The most distinctive residue of this site is an aspartate: a negative charge on a strand, close to a patch made largely of leucines. The target is a LytTR family DNA-binding domain-containing protein from Lactobacillaceae, and the binder is a nanobody, a single antibody domain that makes contact through three loops, CDR1 to CDR3. Every structure here, and every change in binding, is a computer model's estimate from predicted interfaces, not a measurement. Whether any of these designs really binds is unknown.

Target sequence: MYVEEIIKVEVEKTELSFYTTNSVIKTNGRLYQILEKLNNDFVQVSKHGIINLNYLESLEAGFTGNMIAKLDFKQKTDVSRRYLPELEKKLGL

Starting nanobody, the first reference: QVQLVESGGGLVQAGGSLRLSCAASGFTRRIFITAWYRQAPGKEREWVAAINLIISEIKYADSVKGRFTISRDNAKNTVYLQMNSLKPEDTAVYYCYVLTTGKYWGQGTQVTVSA

The two are predicted to dock like this:
């Protein structure tokens, strides 16, 4: 698995899902451990999600006023209010 | 290799117009912002206009609103600055700027506005 192919990483309990350009790879682990190993192209956007900024298409408001990161390959993820400021900083907002 | 190539600068009389171009090539990372900055002699570089591509938002410095228009040709990956009603105060080196996960600057193009 090449780092540049990772679109997003999501965790449910202890199961990490790596969404890549080719497949979804599942392994056990903690999200913070993965974030420490990833490069500066990655940013945490929620308690349960990390995105690769190179696949970020847009940042849009959802119906409930939450923010949604739309990614390449028809992927998306919610951006929680707690993590939005760091994402905005990286996007020059 | 990443390149930003500005063109379109020159000498123009006050009240005239110029169109600057910035051709971007070699970018492998997602572009978040493309922008123009300028630096007059003896002054700090200042922001002029920007397009944020992630939120589809365009912003201008107050000193150029209504006179300058930033635009982008997505197919050519080229950003433009249409400068109308030019004033001597607009005299500066104009720099193309691109934000990805890194920051990139062009070499600059001189704009000189004579009275």
């Amino acid at each position: 698995m090449y780092v540049e192919e990772i679109i997003k990483v999501e965790v449910e309990k202890t199961e990490l899902s790596f969404y890549t350009t080719n497949s979804v790879i599942k392994t056990n682990g903690r999200l913070y451990q993965i974030l420490e190993k990833l490069n500066n192209d990655f940013v945490q956007v929620s308690k349960h999600g990390i995105i690769n900024l190179n696949y970020l298409e847009s940042l849009e408001a959802g119906f409930t006023g939450n923010m949604i990161a739309k990614l390449d390959f028809k992927q998306k993820t919610d951006v929680s209010r707690r993590y939005l400021p760091e994402l905005e900083k990286k996007l020059g907002l | 290799q990443v390149q930003l190539v500005e063109s379109g600068g020159g000498l123009v009389q006050a009240g005239g117009s110029l169109r600057l171009s910035c051709a971007a090539s070699g970018f492998t990372r997602r572009i978040f912002i493309t922008a123009w900055y300028r630096q007059a002699p003896g002054k700090e570089r200042e922001w002029v206009a920007a397009i944020n591509l992630i939120i589809s938002e365009i912003k201008y410095a107050d000193s150029v609103k209504g006179r300058f228009t930033i635009s982008r040709d997505n197919a050519k990956n080229t950003v433009y600055l249409q400068m109308n009603s030019l004033k001597p105060e607009d005299t500066a080196v104009y720099y193309c700027y691109v934000l990805t996960t890194g920051k990139y600057w062009g070499q600059g193009t001189q704009v000189t506005v004579s009275a």

Both chains are numbered sequentially, without antibody numbering gaps. The aspartate is target Asp72. Asp41, in a loop, is a second acid, and Leu53, Leu56, Leu59 and Leu91 supply much of the greasy surface. In the starting model, binder Arg30 forms a salt bridge with Asp72 and binder Arg29 forms one with Asp41. Each trial alters the reference, the best design so far.

## Trial 1: I54P

Problem: Binder Ile54, in CDR2, packs against target Leu56, Ser58, Leu59 and Leu91, and its backbone hydrogen-bonds with the backbone of Leu59. What happens when proline takes its place?

Solution: The mutation is predicted to destabilize the complex strongly, so the reference stays. The model finds no reliable placement for Pro54, leaving no new contacts to read. A likely reason is that proline's ring restricts the backbone and limits its hydrogen bonding, just where the strand pairing matters.

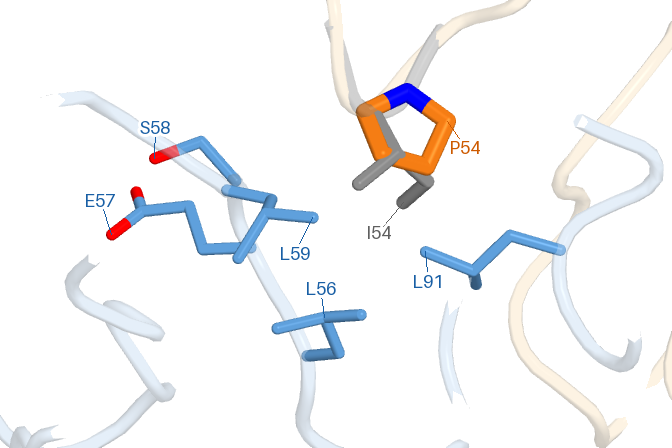
Close-up of I54P, with the old side chain in gray, the new one in orange and target residues Leu56, Glu57, Ser58, Leu59 and Leu91 in blue. Dashes in these pictures mark polar contacts in a single prediction; the text counts only contacts that most of the models share.

## Trial 2: R30K/F32L

Problem: Two CDR1 residues change together. Arg30 bridges to target Asp72, hydrogen-bonds to the backbone of Leu56 and packs on Asn54, Leu56 and Glu57. Phe32 packs on Leu53 and Leu91. Can lysine and leucine, each similar in character, replace them?

Solution: Predicted binding is much weaker, and the reference is kept. With no dependable pose, the new contacts are unknown. Lysine keeps the charge but not arginine's broad head group, and leucine is greasy but has no ring. Either loss may matter; the pair cannot be separated.

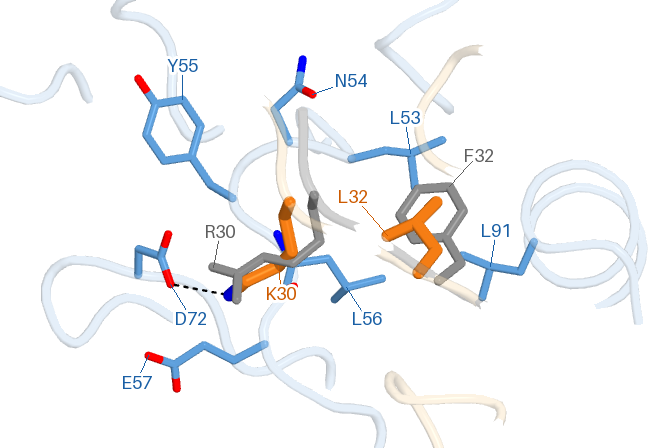
Close-up of R30K/F32L, with target residues Leu53, Asn54, Tyr55, Leu56, Glu57, Asp72 and Leu91 drawn.

## Trial 3: L99Y

Problem: Leu99, in CDR3, only grazes target Lys90, Leu91 and Gly92. Would a larger, aromatic tyrosine make more of this spot?

Solution: No: the mutation is predicted to be damaging, though less drastically than the previous two trials, and it is not carried forward. Tyr99 does gain a hydrogen bond to the backbone of Lys90 and packs on Leu91 and Gly92. Meanwhile Asn52 loses its hydrogen bond to the backbone of Leu91, and Thr101 loses its packing on Asp41 and Leu53. The extra bulk probably disturbs its neighbors.

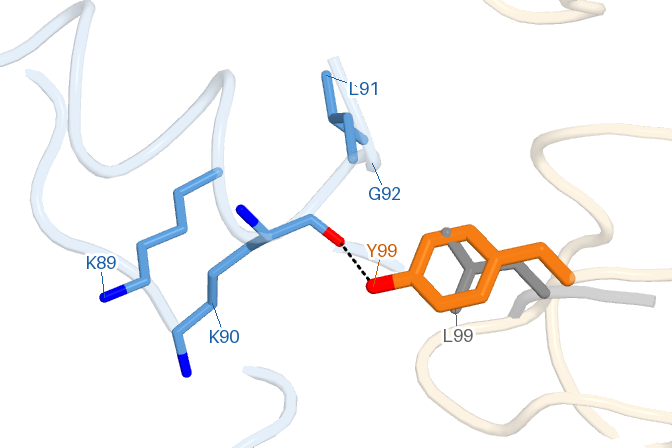
Close-up of L99Y, with target residues Lys89, Lys90, Leu91 and Gly92 drawn.

## Trial 4: R29G/F32Y

Problem: Arg29 holds target Asp41 in a salt bridge and packs on Asn54, while Phe32 packs on Leu53 and Leu91. Glycine removes the first side chain entirely; tyrosine adds a hydroxyl to the second. Does the complex hold?

Solution: The double mutation is predicted to bind far worse, and the reference is unchanged. The model offers no trustworthy pose. Glycine cannot supply the positive charge that faces Asp41, which is a plausible cause, but the hydroxyl placed among leucines could also contribute.

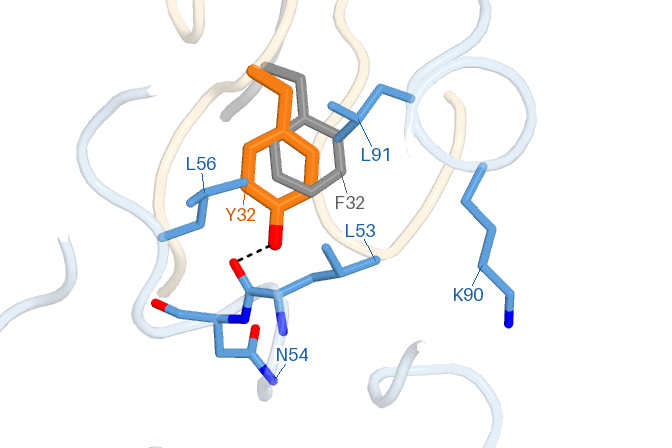
Close-up of F32Y, with target residues Leu53, Asn54, Leu56, Lys90 and Leu91 drawn.

## Trial 5: R30T

Problem: Now Arg30 changes alone, giving up its bridge to target Asp72, its hydrogen bond to the backbone of Leu56 and its packing on Asn54, Leu56 and Glu57. Is threonine, short and polar but uncharged, enough?

Solution: Predicted binding is far weaker, so Arg30 remains in the reference. No confident placement emerges for Thr30. Because this is a single mutation, the loss belongs to position 30, and the likely reason is that threonine has neither the charge to answer Asp72 nor the reach.

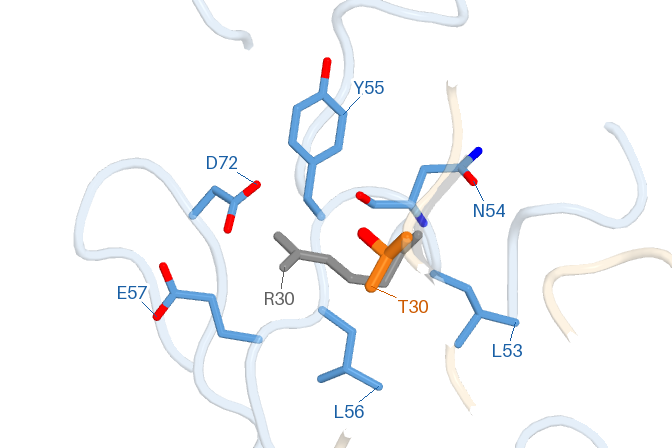
Close-up of R30T, laid onto the earlier design's pose, with target residues Leu53, Asn54, Tyr55, Leu56, Glu57 and Asp72 drawn.

## Trial 6: F32Q

Problem: Phe32 sits against target Leu53 and Leu91. How does glutamine, polar and without a ring, fare between two leucines?

Solution: F32Q is predicted to destabilize the complex by a large margin, and it is dropped. Again the model commits to no pose. A polar amide is a poor match for a greasy surface, which probably explains much of the loss.

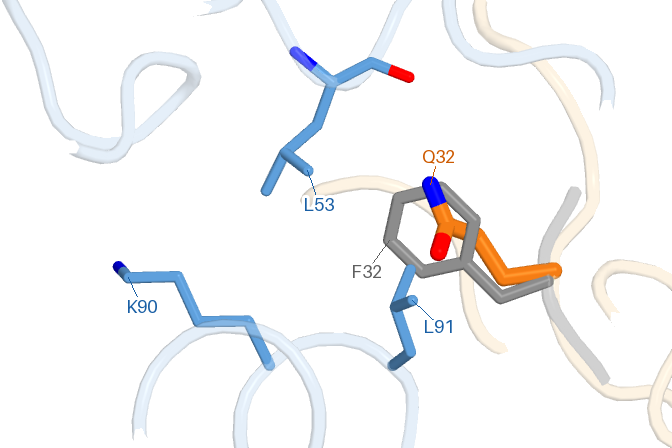
Close-up of F32Q, laid onto the earlier design's pose, with target residues Leu53, Lys90 and Leu91 drawn.

## Trial 7: I33Y/T34M

Problem: Ile33, in CDR1, packs on target Gly92. Its neighbor Thr34 has no steady contact with the target. What do tyrosine at 33 and methionine at 34 do together?

Solution: The pair is predicted to be advantageous and becomes the new reference. The contacts do not clearly say why: Tyr33 merely brushes Leu91 and Gly92, and Met34 still has no steady contact. Elsewhere, the backbone of Arg30 gains a hydrogen bond to Asn54. The credit cannot be divided between the two mutations.

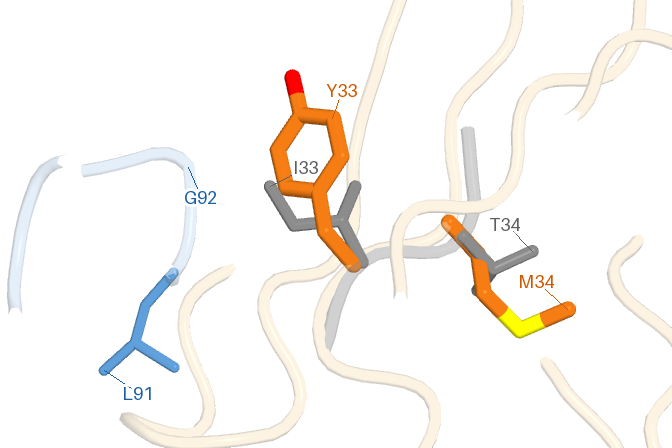
Close-up of I33Y/T34M, with target residues Leu91 and Gly92 drawn.

## Trial 8: Y33L/I55S

Problem: In the new reference, Tyr33 lightly touches target Leu91 and Gly92, and Ile55, in CDR2, packs on Leu93. Can leucine and serine stand in for them?

Solution: Predicted binding drops sharply, and the reference stands. Neither Leu33 nor Ser55 keeps a steady contact with the target. Small, polar serine is a weak substitute for a greasy side chain facing Leu93, though the share due to Y33L remains open.

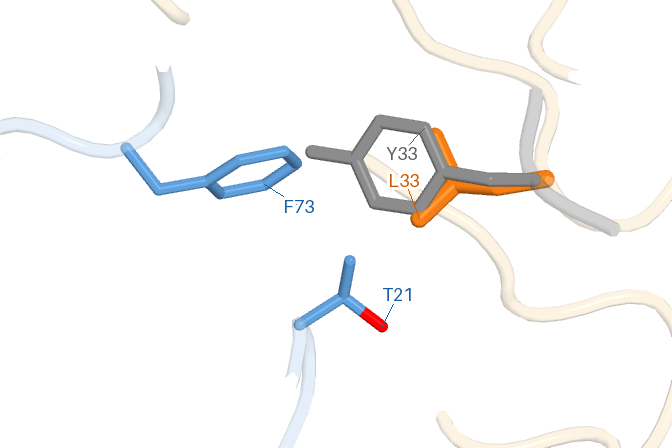
Close-up of Y33L, with the old binder laid onto the new pose and target residues Thr21 and Phe73 drawn.

## Trial 9: R29Q/L99A

Problem: Arg29 bridges to target Asp41 and packs on Asn54; Leu99 now packs on Leu91. Glutamine keeps some length but no charge, and alanine keeps little bulk. Is that enough?

Solution: The double mutation is predicted to be severely damaging, and neither change is kept. Gln29 still hydrogen-bonds to Asp41 and packs on Asn54, but the salt bridge is gone. Ala99 reaches nothing steadily, and Asn52 loses its hydrogen bond to the backbone of Leu91. Lost charge and lost bulk are both candidates.

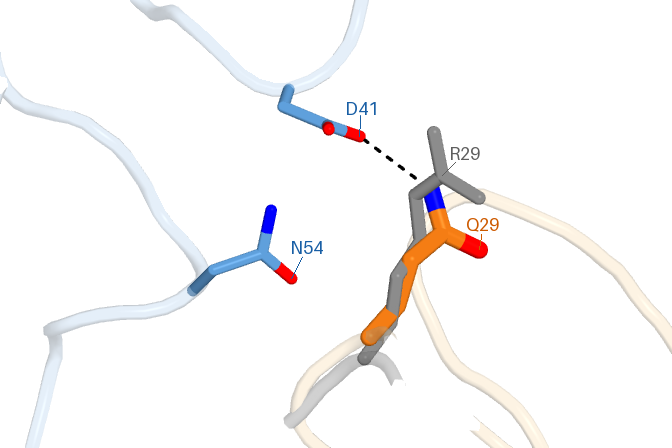
Close-up of R29Q, with target residues Asp41 and Asn54 drawn.

## Trial 10: F32V

Problem: Phe32, packed on target Leu53 and Leu91, becomes valine. The side chain stays greasy but shrinks and loses its ring. Is greasiness alone sufficient?

Solution: Apparently not, since F32V is predicted to bind far worse and the reference keeps Phe32. No dependable pose is available. Valine is probably too small to cover both leucines.

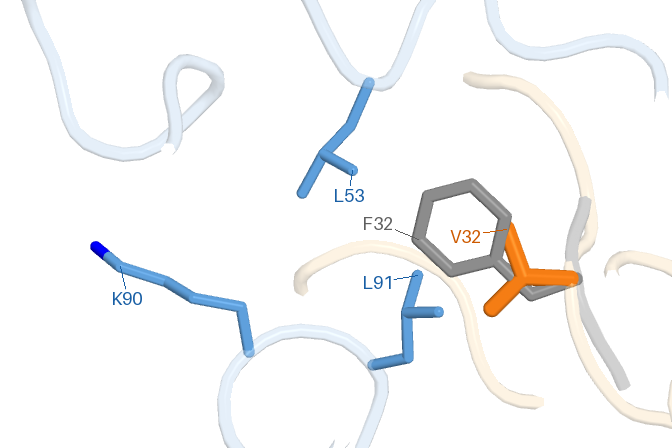
Close-up of F32V, with target residues Leu53, Lys90 and Leu91 drawn.

## Trial 11: Y33F/I54K

Problem: Tyr33 brushes target Leu91 and Gly92. Ile54 packs on Leu56, Ser58, Leu59 and Leu91 and shares a backbone hydrogen bond with Leu59. What follows when 33 loses its hydroxyl and 54 gains a charge?

Solution: The complex is predicted to be strongly destabilized, leaving the reference as it was. The model gives no settled pose. Lysine's charge suits a leucine-lined surface badly, so I54K is a reasonable suspect, but Y33F is not cleared.

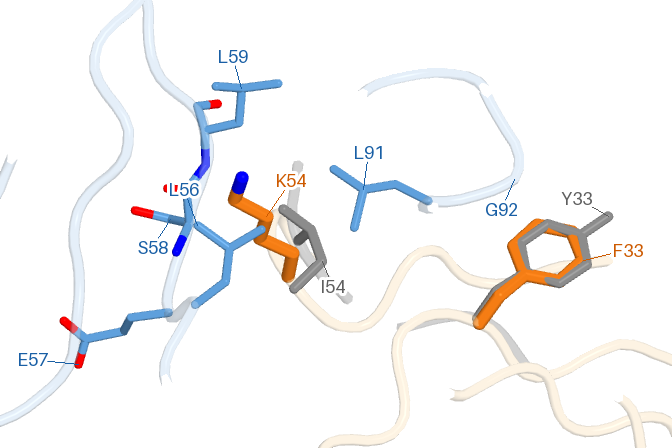
Close-up of Y33F/I54K, laid onto the earlier design's pose, with target residues Leu56, Glu57, Ser58, Leu59, Leu91 and Gly92 drawn.

## Trial 12: N52V/T101V

Problem: Asn52, in CDR2, hydrogen-bonds to the backbone of target Leu91 and packs on Leu93. Thr101, in CDR3, hydrogen-bonds to Asp41 and packs on Asp41 and Leu53. Can two valines do these jobs?

Solution: Predicted binding is much weaker, and both polar residues stay. No reliable pose shows what the valines touch. Valine's side chain cannot hydrogen-bond, so both polar links would be lost; which matters more is unresolved.

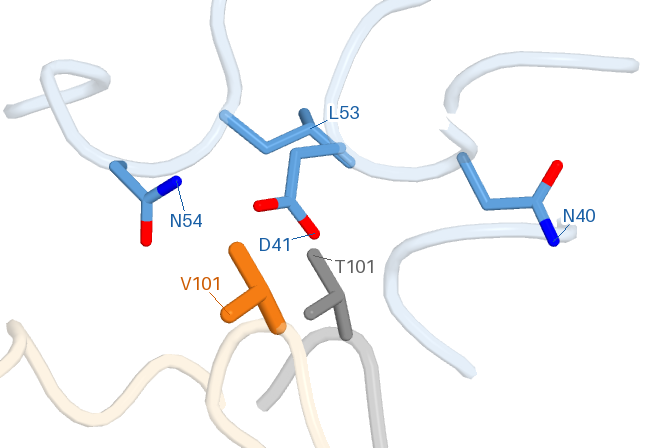
Close-up of T101V, with target residues Asn40, Asp41, Leu53 and Asn54 drawn.

## Trial 13: F32G/Y33W

Problem: Phe32 packs on target Leu53 and Leu91, while Tyr33 grazes Leu91 and Gly92. Might a large tryptophan at 33 make up for a bare glycine at 32?

Solution: The swap is predicted to be highly damaging and is discarded. The variant has no confident pose. Glycine leaves nothing to cover the two leucines, the likeliest weakness, although tryptophan's own effect is hidden.

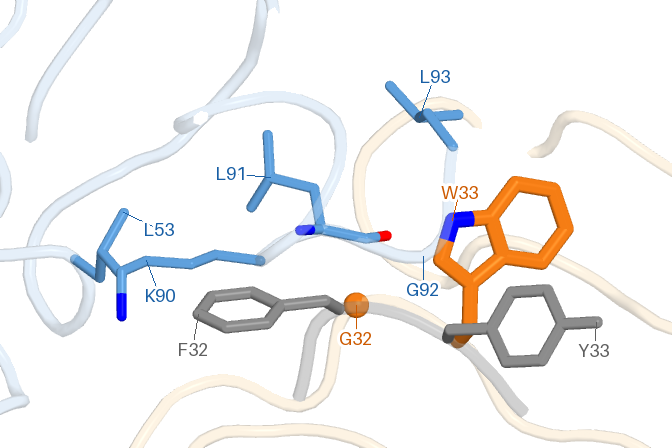
Close-up of F32G/Y33W, laid onto the earlier design's pose, with target residues Leu53, Lys90, Leu91, Gly92 and Leu93 drawn.

## Trial 14: F32L/L99I

Problem: Phe32 packs on target Leu53 and Leu91, and Leu99 packs on Leu91. Both replacements, leucine and isoleucine, are greasy. Do they preserve the interface?

Solution: Only in part: the double mutation is predicted to bind worse, though not drastically so, and the reference holds. Leu32 keeps Leu91 but loses Leu53. Ile99 slips to faint touches on Lys90 and Gly92, while Arg29 adds packing on Asp41. Reduced greasy coverage is the probable cause, with the blame shared.

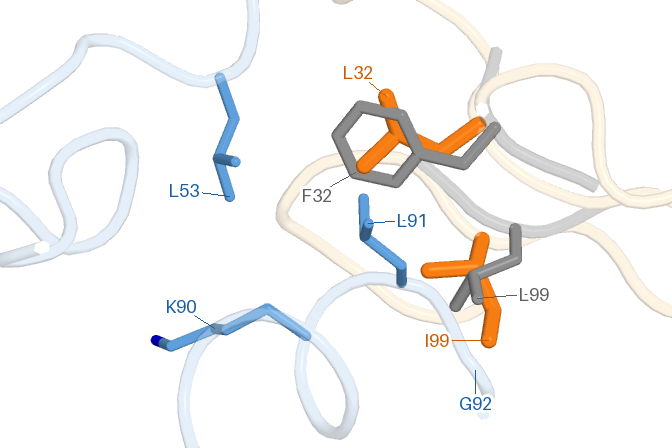
Close-up of F32L/L99I, with target residues Leu53, Lys90, Leu91 and Gly92 drawn.

## Trial 15: Y33W/I54V

Problem: Tyr33 lightly touches target Leu91 and Gly92; Ile54 packs on Leu56, Ser58, Leu59 and Leu91 and pairs with the backbone of Leu59. What do tryptophan and the slightly smaller valine change?

Solution: Predicted binding is far weaker, so neither is adopted. Yet the contacts look healthy: Trp33 hydrogen-bonds to the backbone of Leu91 and packs on Gly92, and Val54 keeps every contact of Ile54. The one recorded loss is the backbone hydrogen bond from Arg30 to Asn54, which hardly accounts for so large a drop.

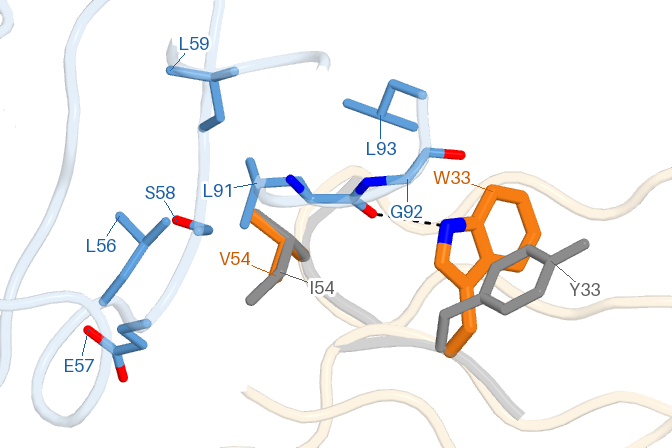
Close-up of Y33W/I54V, with target residues Leu56, Glu57, Ser58, Leu59, Leu91, Gly92 and Leu93 drawn.

## Trial 16: I55V/K103E

Problem: Ile55 packs on target Leu93. Lys103, in CDR3, has no steady contact. How does the complex respond to valine at 55 and a reversed charge at 103?

Solution: The pair is predicted to stabilize the complex and is carried forward as the new reference. Val55 still packs on Leu93, and Glu103 still touches nothing steadily. The contacts therefore leave the gain unexplained, and it cannot be assigned to either mutation.

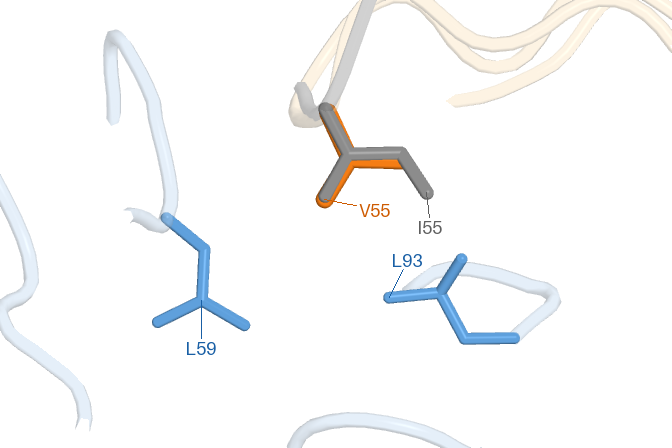
Close-up of I55V, with target residues Leu59 and Leu93 drawn.

## Trial 17: Y33R

Problem: Tyr33, which barely meets target Leu91 and Gly92, becomes arginine: long, flexible and positively charged. Is a charge acceptable here?

Solution: Yes, Y33R is predicted to be advantageous, and it joins the reference. Arg33 packs on Gly92, and Val55 now packs on Leu59 as well, while Arg30 loses its backbone hydrogen bond to Asn54. The firmer packing may help, but no partner for the new charge appears.

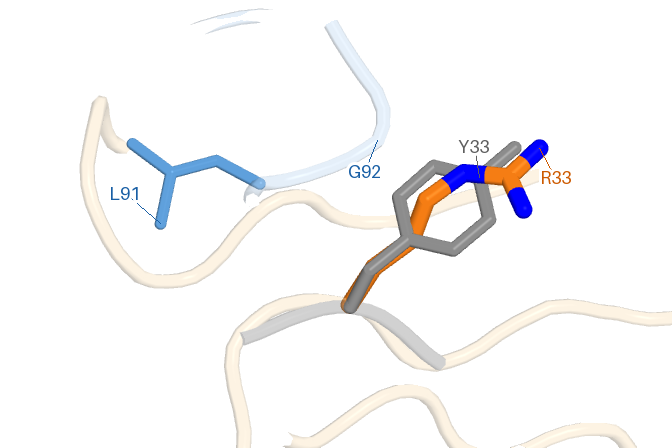
Close-up of Y33R, with target residues Leu91 and Gly92 drawn.

## Trial 18: F32I

Problem: Phe32 still packs on target Leu53 and Leu91. Isoleucine is greasy and bulkier than valine, but has no ring. Does it serve?

Solution: F32I is predicted to destabilize the complex, though not on the scale of F32V, and Phe32 stays. Ile32 holds Leu91 but lets go of Leu53, and Ile54 loses its packing on Leu59. Arg30 gains packing on Leu56 and hydrogen bonds to Asn54, evidently without full compensation. The missing ring probably leaves Leu53 uncovered.

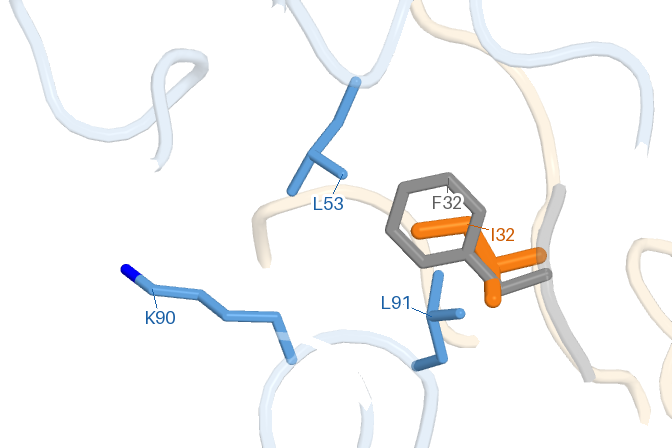
Close-up of F32I, with target residues Leu53, Lys90 and Leu91 drawn.

## Trial 19: N52L/I54T

Problem: Asn52 hydrogen-bonds to the backbone of target Leu91 and packs on Leu93; Ile54 packs on Leu56, Ser58, Leu59 and Leu91 and pairs with the backbone of Leu59. What if the polar residue turns greasy and the greasy one polar?

Solution: Predicted binding is weaker, and the reference survives. Leu52 keeps Leu93 but loses the hydrogen bond. Thr54 retains the backbone pairing and Leu91, but not the other packing. Arg33 gains a hydrogen bond to the backbone of Gly92, and Val55 loses Leu59. Each position seems to have lost the chemistry that suited it.

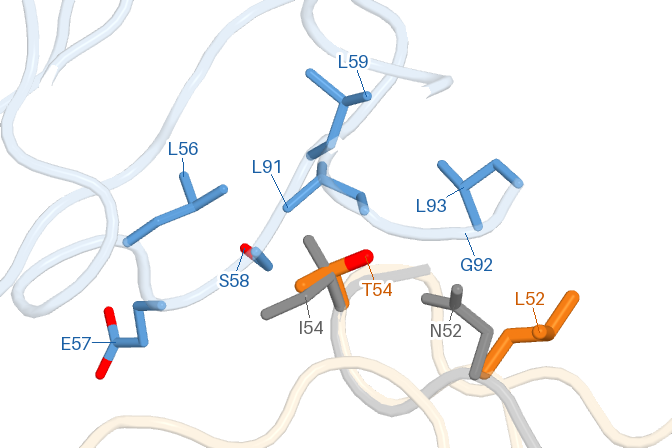
Close-up of N52L/I54T, with target residues Leu56, Glu57, Ser58, Leu59, Leu91, Gly92 and Leu93 drawn.

## The best design and its lessons

The last reference is the overall best, with Arg33, Met34, Val55 and Glu103 replacing the starting residues. It is predicted to bind far better than the start.

Final sequence: QVQLVESGGGLVQAGGSLRLSCAASGFTRRIFRMAWYRQAPGKEREWVAAINLIVSEIKYADSVKGRFTISRDNAKNTVYLQMNSLKPEDTAVYYCYVLTTGEYWGQGTQVTVSA

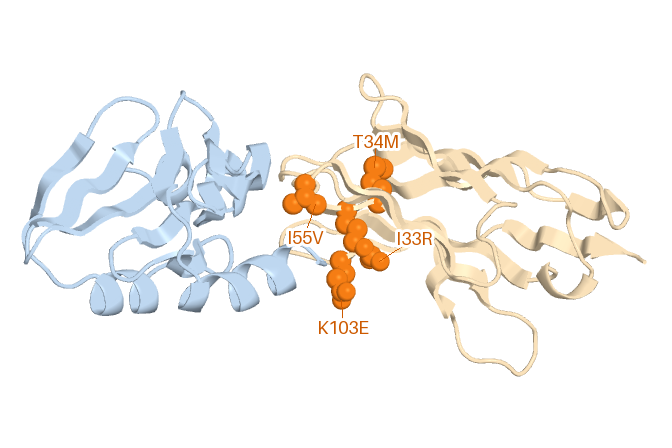
The whole final complex, with the target in pale blue, the binder in pale orange and the side chains that differ from the start as orange spheres.

The predictions favor a binder that meets this target's two acids with positive charge and its leucines with greasy bulk. Arginine at 30, facing Asp72, has the clearest case, because threonine alone is heavily penalized. Arginine at 29, facing Asp41, looks similar, though it was only changed alongside other residues. Position 32 wants phenylalanine against Leu53 and Leu91: glutamine, valine and isoleucine each lose on their own, isoleucine least.

Position 54 favors a greasy side chain and a backbone free to pair with Leu59, so proline is one to avoid; lysine and threonine also fail there, but in company. Asparagine at 52 and threonine at 101 appear to earn their places through hydrogen bonds, again judged only from paired mutations. Leucine at 99 is best left alone, since tyrosine by itself does worse. Position 55 accepts valine, while serine does badly in a pair. Position 33 is the adaptable one, where arginine improves on tyrosine, although the contacts only partly show why.